A methionine on a strand of the target, an RES domain-containing protein, lies in the middle of the binding site, with charged side chains nearby and a partly hydrophobic helix alongside. An 89-residue minibinder covers this surface with its third and fourth helices.

Target sequence: MILYRLIKSDFVHDAWSGQGARLYGGRWNHKGTSAVYVSTQISLATLEILVHLNQERLLNHYNLFSIEISDKQVMRLPLEHLPDDWQSDPAPTSTMDIGTAWLTDNASVALLIPSCVIPYEYNAIINPNHPQFTKAINSIKPLDFSFDARLK

Starting binder sequence: SLEELIDNDPELQEKLAEIMEAFLEEMKKAGRKPTLAELFRFAWALHQAIWDFYEENGLEPIDNEDLSEAAFKMVDKANKELDEKLKKQ

Structure prediction before any mutation:
């Protein structure tokens, strides 16, 4: 499975450590737990940035990466296991508990979770501390990518 | 289909039952409900067992969605059995 990550150019050296999520938390992880947030589509990755950024001109300072995760190492959270408040803003403790539990147990390398922005589509979290993540690191590719001028 | 494979293959059924019984025995010794982390570990064990069976038998790769649904259905069944056993204490 191919997954995508947009990251600010200043943070490219740390794109895959999960340190940003560890320091600040995310919808699917508590502070103190490392996670890497990725999307199943480049367009979805773009929308996830746009909904959290009020500075559209900073969109010029992003780098795009792809990573390949073995299909064996991809779990999917079923819709029936989504907590009722999973789309809440701010992010609820319920989704943080789910993602943190999956990260802490070192289950699969990646977990597919629905997007709050486009609920028919999937984002994923990657466990950067997973023993099998080392195989995926070698598949990381920078993509030659520039946003359309109307998005800048 | 995954349901057809499980229904028609006694070896796969036995492997999945072994994983379920091991989990139920572990939680019975703990005397409590499983944590979310323990549920993910159990779901992951089921996921891997089904995937490995497909590989060993040269079957077409299973859809990630179907595999995850099957594993979590088994988790839900085991969790219900635990709740019943804990009530009978």
């Amino acid at each position: 499975m191919i997954l995508y990550r947009l990251i600010k150019s200043d943070f490219v050296h740390d794109a895959w450590s999960g340190q940003g999520a560890r320091l600040y938390g995310g919808r699917w992880n508590h502070k103190g737990t490392s996670a890497v947030y990725v999307s199943t589509q480049i367009s979805l990755a773009t929308l996830e940035i746009l909904v959290h950024l009020n500075q559209e001109r900073l969109l010029n300072h992003y780098n795009l990466f792809s990573i390949e995760i073995s299909d064996k190492q991809v779990m999917r959270l079923p819709l029936e296991h989504l907590p009722d408040d999973w789309q809440s803003d701010p992010a609820p403790t319920s989704t943080m508990d789910i993602g943190t539990a999956w990260l802490t147990d070192n289950a699969s390398v990646a977990l597919l979770i629905p997007s709050c922005v486009i609920p028919y589509e999937y984002n994923a979290i990657i466990n950067p501390n997973h023993p099998q993540f080392t195989k995926a690191i070698n598949s990381i590719k920078p993509l030659d990518f520039s946003f359309d001028a109307r998005l800048k | 289909s995954l349901e057809e494979l499980i229904d028609n293959d006694p070896e796969l059924q036995e492997k999945l039952a072994e994983i379920m019984e091991a989990f139920l025995e572990e939680m019975k010794k703990a005397g409590r409900k499983p944590t979310l982390a323990e549920l993910f570990r159990f779901a992951w064990a089921l996921h891997q067992a089904i995937w490995d069976f497909y590989e060993e038998n040269g079957l077409e790769p299973i859809d990630n969605e179907d595999l995850s649904e099957a594993a979590f259905k088994m988790v839900d069944k085991a969790n219900k059995e635990l709740d019943e056993k804990l009530k009978k204490q």

All structures and outcomes here are computed predictions, not measurements, and may be mistaken. Each round makes replacements in the working design, meaning the best binder so far, and is judged against it.

## Round 1: S68A

Binder S68, on helix 4, rests against target R76 and hydrogen bonds to its backbone. What happens when alanine removes the hydroxyl?

The score is about the same, and the starting design stays. A68 still touches R76, but the hydrogen bond is gone and the binder shifts on the target. That bond appears dispensable, or the shift makes up for it.

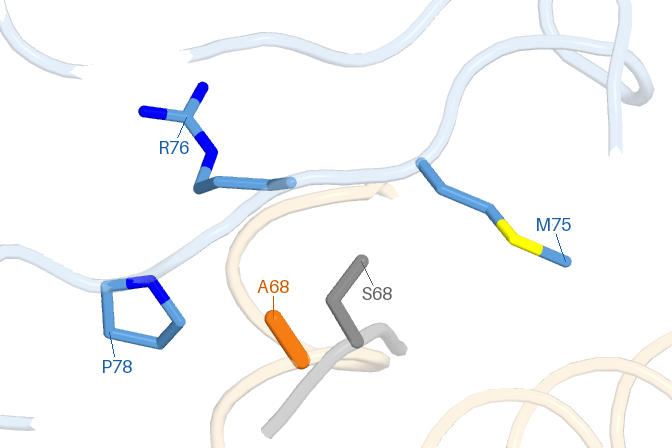
S68A beside target M75, R76 and P78, with the old side chain gray, the new one orange and target residues blue. Only one of the repeated predictions is pictured each time, with dashes for its possible hydrogen bonds; the discussion ignores those that don't recur across predictions.

## Round 2: N64L

On helix 4, binder N64 touches target V74 and hydrogen bonds to its backbone. How does nonpolar leucine compare?

The two are roughly level by the score, so asparagine remains. L64 lies against V74 without the hydrogen bond, suggesting that nonpolar contact can stand in for the polar one.

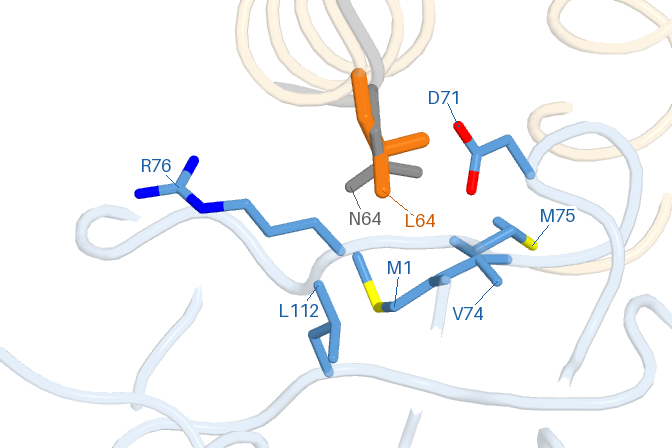
N64L near target D71, V74, M75 and R76.

## Round 3: F72D

The ring of binder F72, on helix 4, sits against target M75, P78 and H81. What does aspartate do in its place?

The variant is far inferior by the score. D72 keeps only P78 of those partners, and both it and binder D76 lie near the negative charge of target E80. Lost ring packing and charge repulsion probably both contribute.

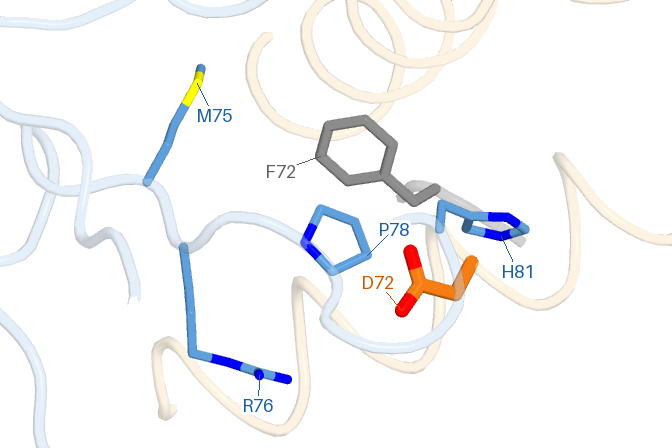
F72D among target M75, R76, P78 and H81.

## Round 4: E65S/S68Y

Two helix 4 residues hold target R76: binder E65 by a salt bridge and S68 by a bond to its backbone. How does the design fare with serine and tyrosine there?

By the score, it is far inferior. S65 only grazes R76, while Y68 lies against target M75 and R76 and hydrogen bonds to the backbone from V74 to R76. Fitting in the bulky ring may disturb the interface despite these bonds, but neither replacement is tested alone.

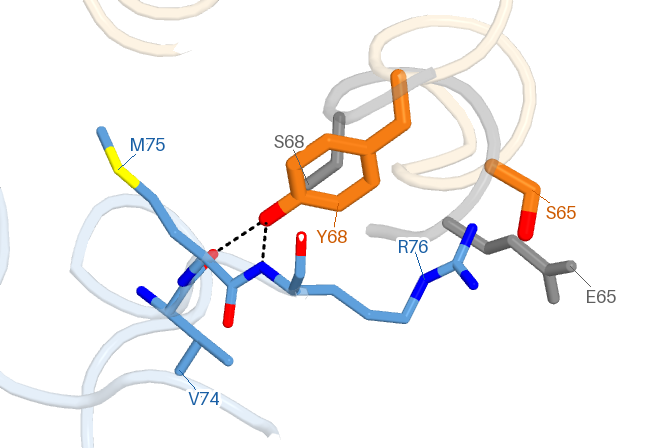
E65S/S68Y along target V74, M75 and R76.

## Round 5: W44Q

Binder W44, on helix 3, spans target Q73, M75, A107 and S108 and hydrogen bonds to the A107 backbone. What follows from using glutamine?

This design is inferior by the score. Q44 still meets M75 and A107 and bonds to the backbone of target K72, but it gives up Q73, S108 and the A107 bond. The broad indole probably fills this surface better than a slender amide.

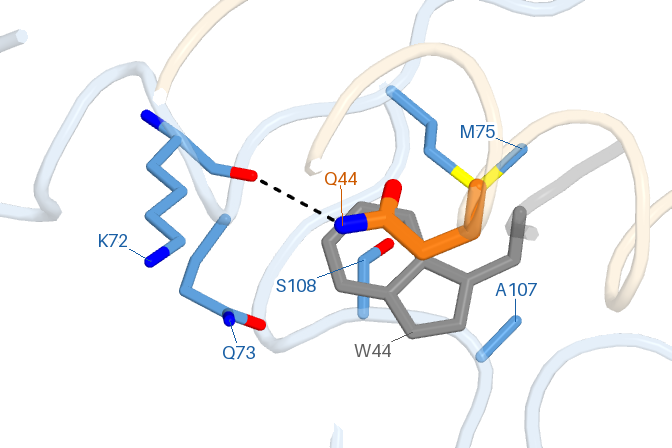
W44Q with target K72, Q73, M75, A107 and S108.

## Round 6: N64I/F72R

Binder N64 bonds to the backbone of target V74, and binder F72 covers target M75, P78 and H81. What if they become isoleucine and arginine?

The pair proves far inferior by the score. The binder cannot be placed reliably, so no contacts explain the result. Round 3 makes loss of the ring a plausible cause, though isoleucine cannot be cleared.

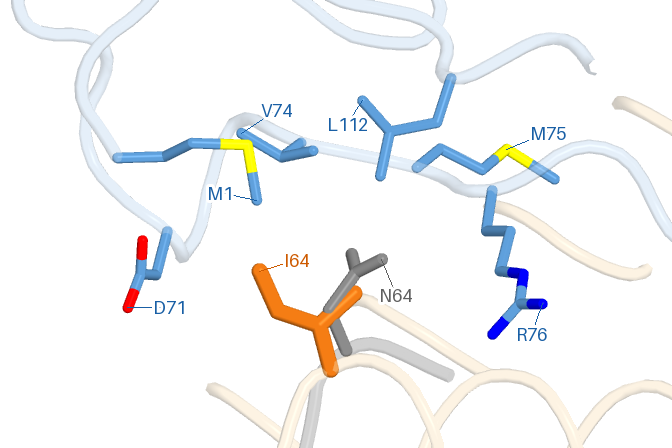
N64I near target D71, V74, M75 and R76.

## Round 7: L36I/F72D

Binder L36, on helix 3, touches target D97 and I98. How does isoleucine there combine with aspartate in place of the F72 ring, which contacts target M75, P78 and H81?

The combination is far inferior by the score. I36 keeps only I98, D72 keeps only P78, and binder D76 again approaches target E80. F72D was very costly alone and could account for this, leaving the effect of L36I unknown.

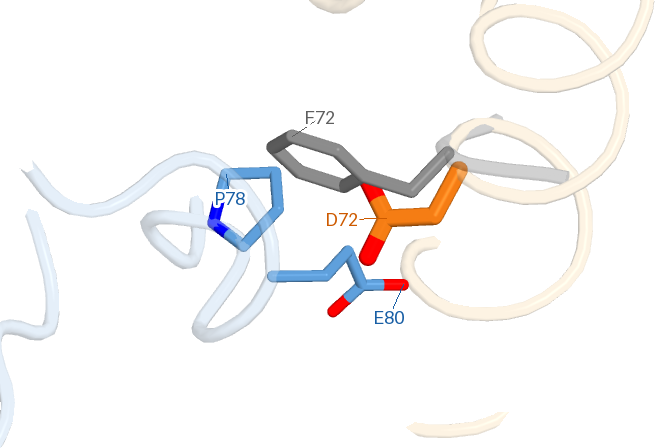
F72D near target P78 and E80, with the old binder laid onto the new pose.

## Round 8: F40Q/S68P

Binder F40, on helix 3, nestles among target I98, A101, W102 and L111, while binder S68 bonds to the backbone of target R76. What do glutamine and proline bring?

They leave the design far inferior by the score. Q40 trades the hydrophobic cluster for target L77, and P68 touches R76 without the bond. Lost aromatic packing and proline's tendency to break helices are both reasonable explanations, and this round cannot separate them.

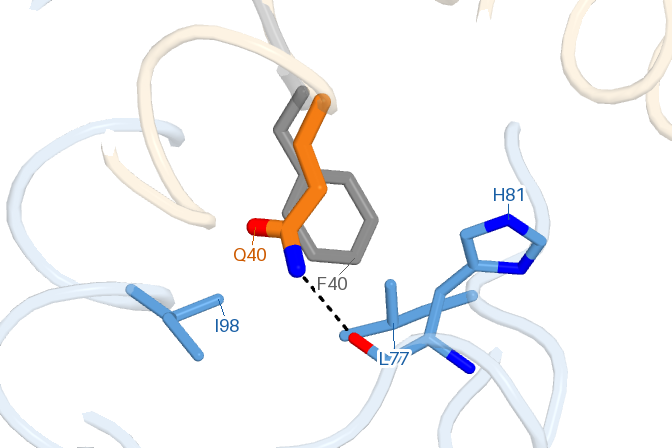
F40Q near target L77, H81 and I98, with the old binder superimposed on the new pose.

## Round 9: D52N

Binder D52, on helix 3, forms a salt bridge with target K72. What is the effect of asparagine, similar in shape but neutral?

The score hardly moves, and D52 stays. N52 has no lasting contact with the target, and the pose shifts, taking binder F40 toward target L77 and H81. This salt bridge seems not to be essential.

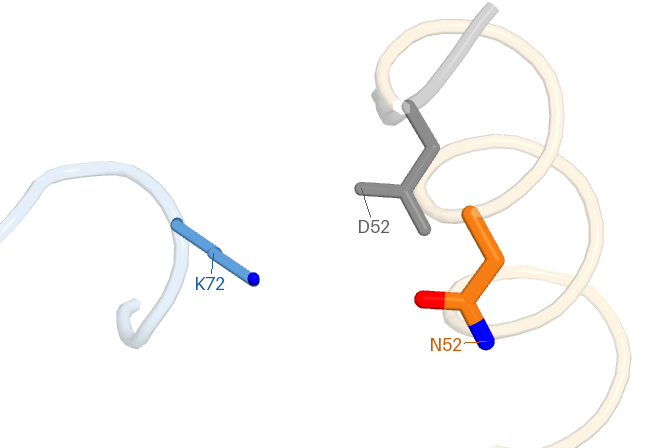
D52N beside target K72.

## Round 10: N64V

Binder N64 still touches target V74 and bonds to its backbone. How does the short, branched side chain of valine perform?

Valine is superior by the score, and N64V enters the working design. V64 forgoes the hydrogen bond but fits against target D71, V74 and M75. Leucine reached only V74 and brought no gain, so compact shape probably matters beyond hydrophobicity alone.

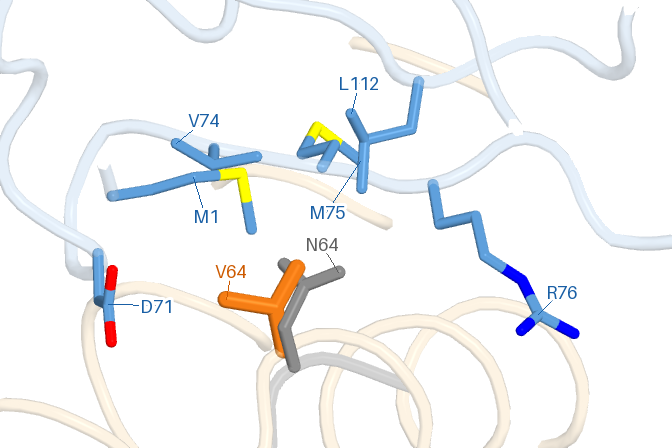
N64V among target D71, V74, M75 and R76.

## Round 11: L36K

Binder L36 leans on D97 and I98 of a target helix. What happens with a long, positively charged lysine?

By the score, the variant is inferior to the new working design. K36 leaves both partners and bonds to the backbone of target H81, while binder F40, W44 and V64 each lose some packing. The cost may come from this wider loosening more than from the charge.

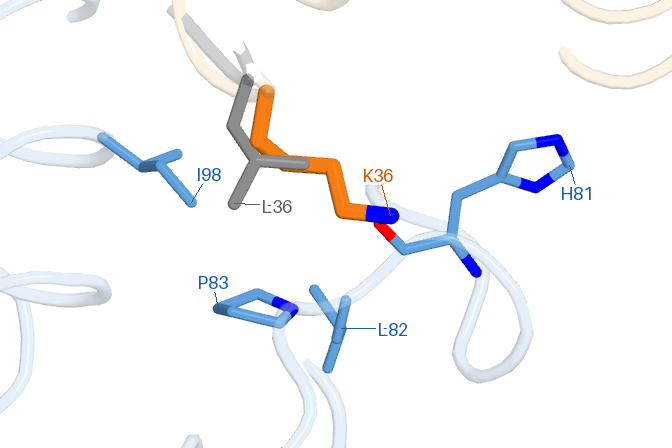
L36K near target H81, L82, P83 and I98, with the old binder laid onto the new pose.

## Round 12: A37Q/F72E

Binder A37, on helix 3, just brushes target A101 and D105, whereas binder F72 sits against target M75, P78 and H81. How do glutamine and glutamate serve at these positions?

The result is far inferior by the score. Q37 meets A101 and bonds to target T104. E72 keeps P78 and forms a salt bridge with target R76, but abandons M75 and H81, and binder D76 nears target E80. The loss resembles that of other F72 replacements, although Q37 could contribute.

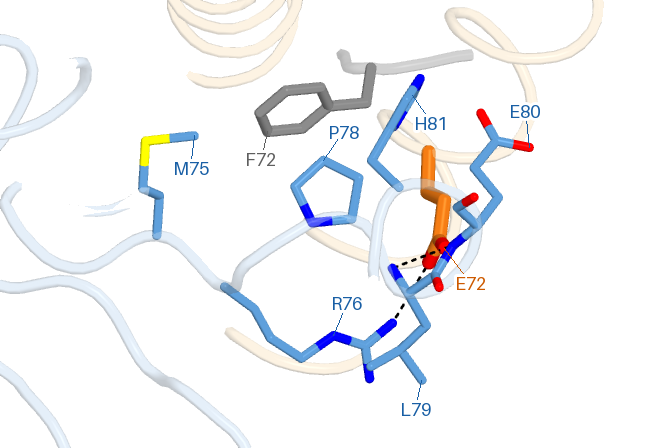
F72E with target M75, R76, P78, E80 and H81.

## Round 13: A37S

Binder A37 has only glancing contact with target A101 and D105. What does adding a hydroxyl do?

It makes no clear difference to the score, so alanine is retained. S37 hydrogen bonds to the A101 backbone, a gain that may merely repay the cost of taking the hydroxyl away from water.

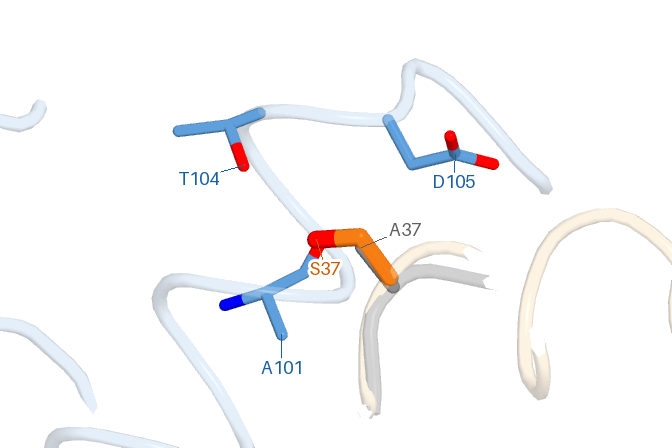
A37S beside target A101, T104 and D105.

## Round 14: V64D

Binder V64 fits against target D71, V74 and M75. How does a negatively charged aspartate compare?

Aspartate is inferior by the score. D64 keeps V74 and forms a salt bridge with target R76, but loses D71 and M75, while binder E65 loses its own bridge to R76. The design apparently sacrifices packing just to exchange one salt bridge for another.

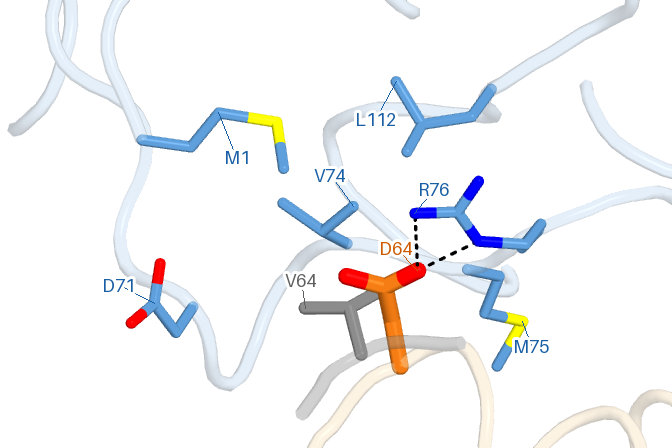
V64D among target D71, V74, M75 and R76.

## Round 15: D52Y

Binder D52 pairs with the positive charge of target K72. What comes of putting tyrosine there?

The replacement is inferior by the score. Y52 finds no stable partner on the target. Asparagine also lost the salt bridge and was tolerated, so the contacts do not explain this decline.

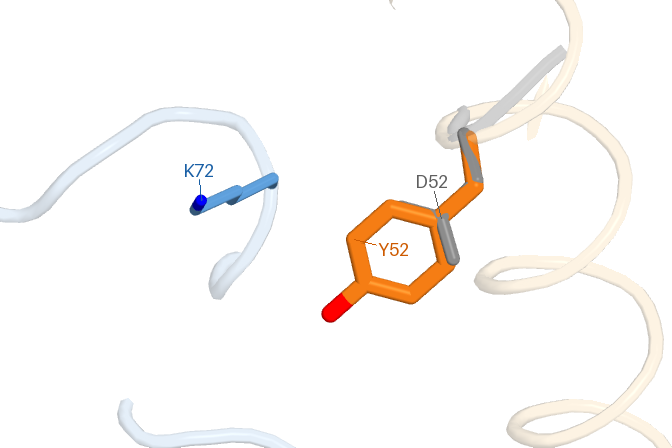
D52Y beside target K72.

## Round 16: H47Q/E65A

Binder H47, on helix 3, bonds to the backbone of target K72, and binder E65 forms a salt bridge with target R76. Where do glutamine and alanine leave the design?

It is superior by the score, and both replacements join N64V in the working design. Q47 bonds to the backbone of target V74, and A65 touches R76 without a salt bridge. Binder A37 and F40 gain contact with target A101 and M75 respectively, and binder E55 pairs with K72. Helix 3 may be seated better, but neither replacement can be credited alone.

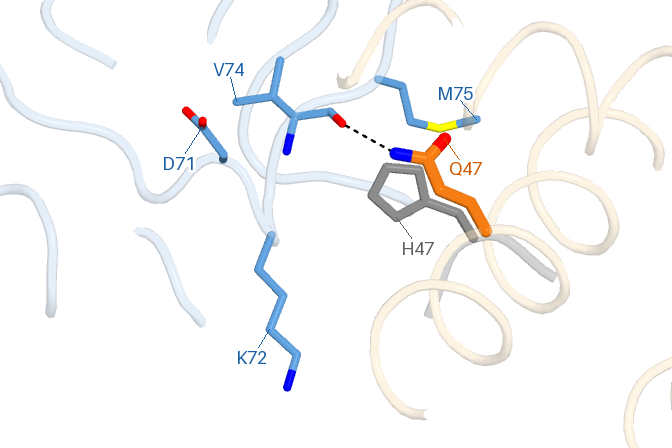
H47Q with target D71, K72, V74 and M75.

## Round 17: L36K

In this working design, binder L36 contacts target A101 as well as D97 and I98. What does lysine do in this setting?

The score is essentially unchanged, and leucine stays. K36 touches only I98, but the packing losses seen elsewhere in round 11 do not recur. The effect of this replacement seems to depend on the rest of the interface.

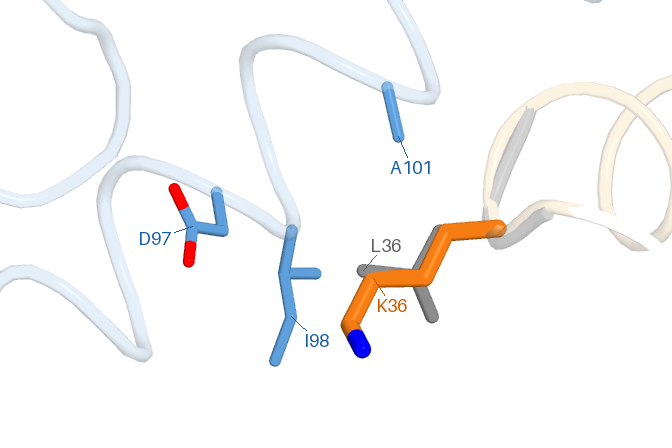
L36K near target D97, I98 and A101.

## Round 18: D7E/D63S

Neither binder D7, on helix 1, nor binder D63, in a loop, has a persistent target contact. What happens when they become glutamate and serine?

The designs are about even by the score, and the pair is not adopted. Neither new residue engages the target steadily, which probably explains why so little changes.

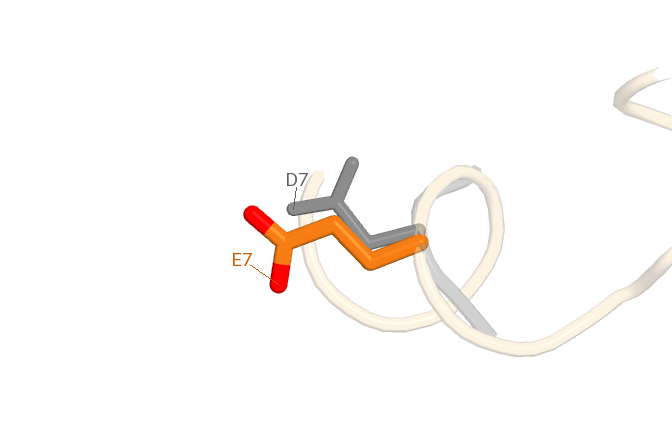
D7E, with no target residue close enough to be drawn.

## The resulting design

The best design overall is that of round 16, carrying H47Q/N64V/E65A. It is superior to the start by the score, and its interface is predicted with confidence.

Final binder sequence: SLEELIDNDPELQEKLAEIMEAFLEEMKKAGRKPTLAELFRFAWALQQAIWDFYEENGLEPIDVADLSEAAFKMVDKANKELDEKLKKQ

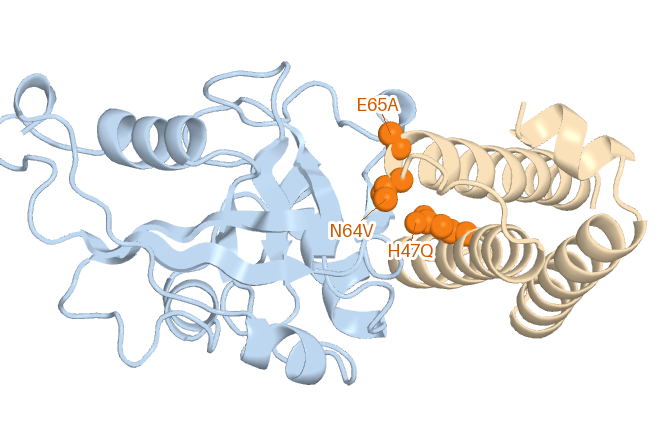
The whole final complex, with the target pale blue, the binder pale orange and side chains that differ from the start as orange spheres.

The predictions favor a binder that surrounds target M75 with aromatic side chains. Binder F72 also covers target P78 and H81, binder W44 reaches target Q73, A107 and S108, and binder F40 meets target I98, A101, W102 and L111. Single replacements support keeping F72 and W44, while the case for F40 rests on its contacts and a paired change.

Along the target strand, the favored residue at binder position 64 is a compact, nonpolar valine. Glutamine at 47, bonding to the backbone of target V74, is favored together with alanine at 65. Individual polar contacts seem to count for less: removing those of binder S68 or D52 with alanine or asparagine respectively, or adding one with A37S, changes little.

The predictions argue most strongly against charge at binder position 72, where an acid also brings negative charge near target E80. They also disfavor glutamine at 44, aspartate at 64 and tyrosine at 52, and leucine is a safer choice than lysine at 36. Tyrosine and proline at 68 appear only in far inferior pairs, so a small residue is the cautious choice there. On this target, a new hydrogen bond or salt bridge is generally not predicted to repay the loss of well-fitted hydrophobic packing.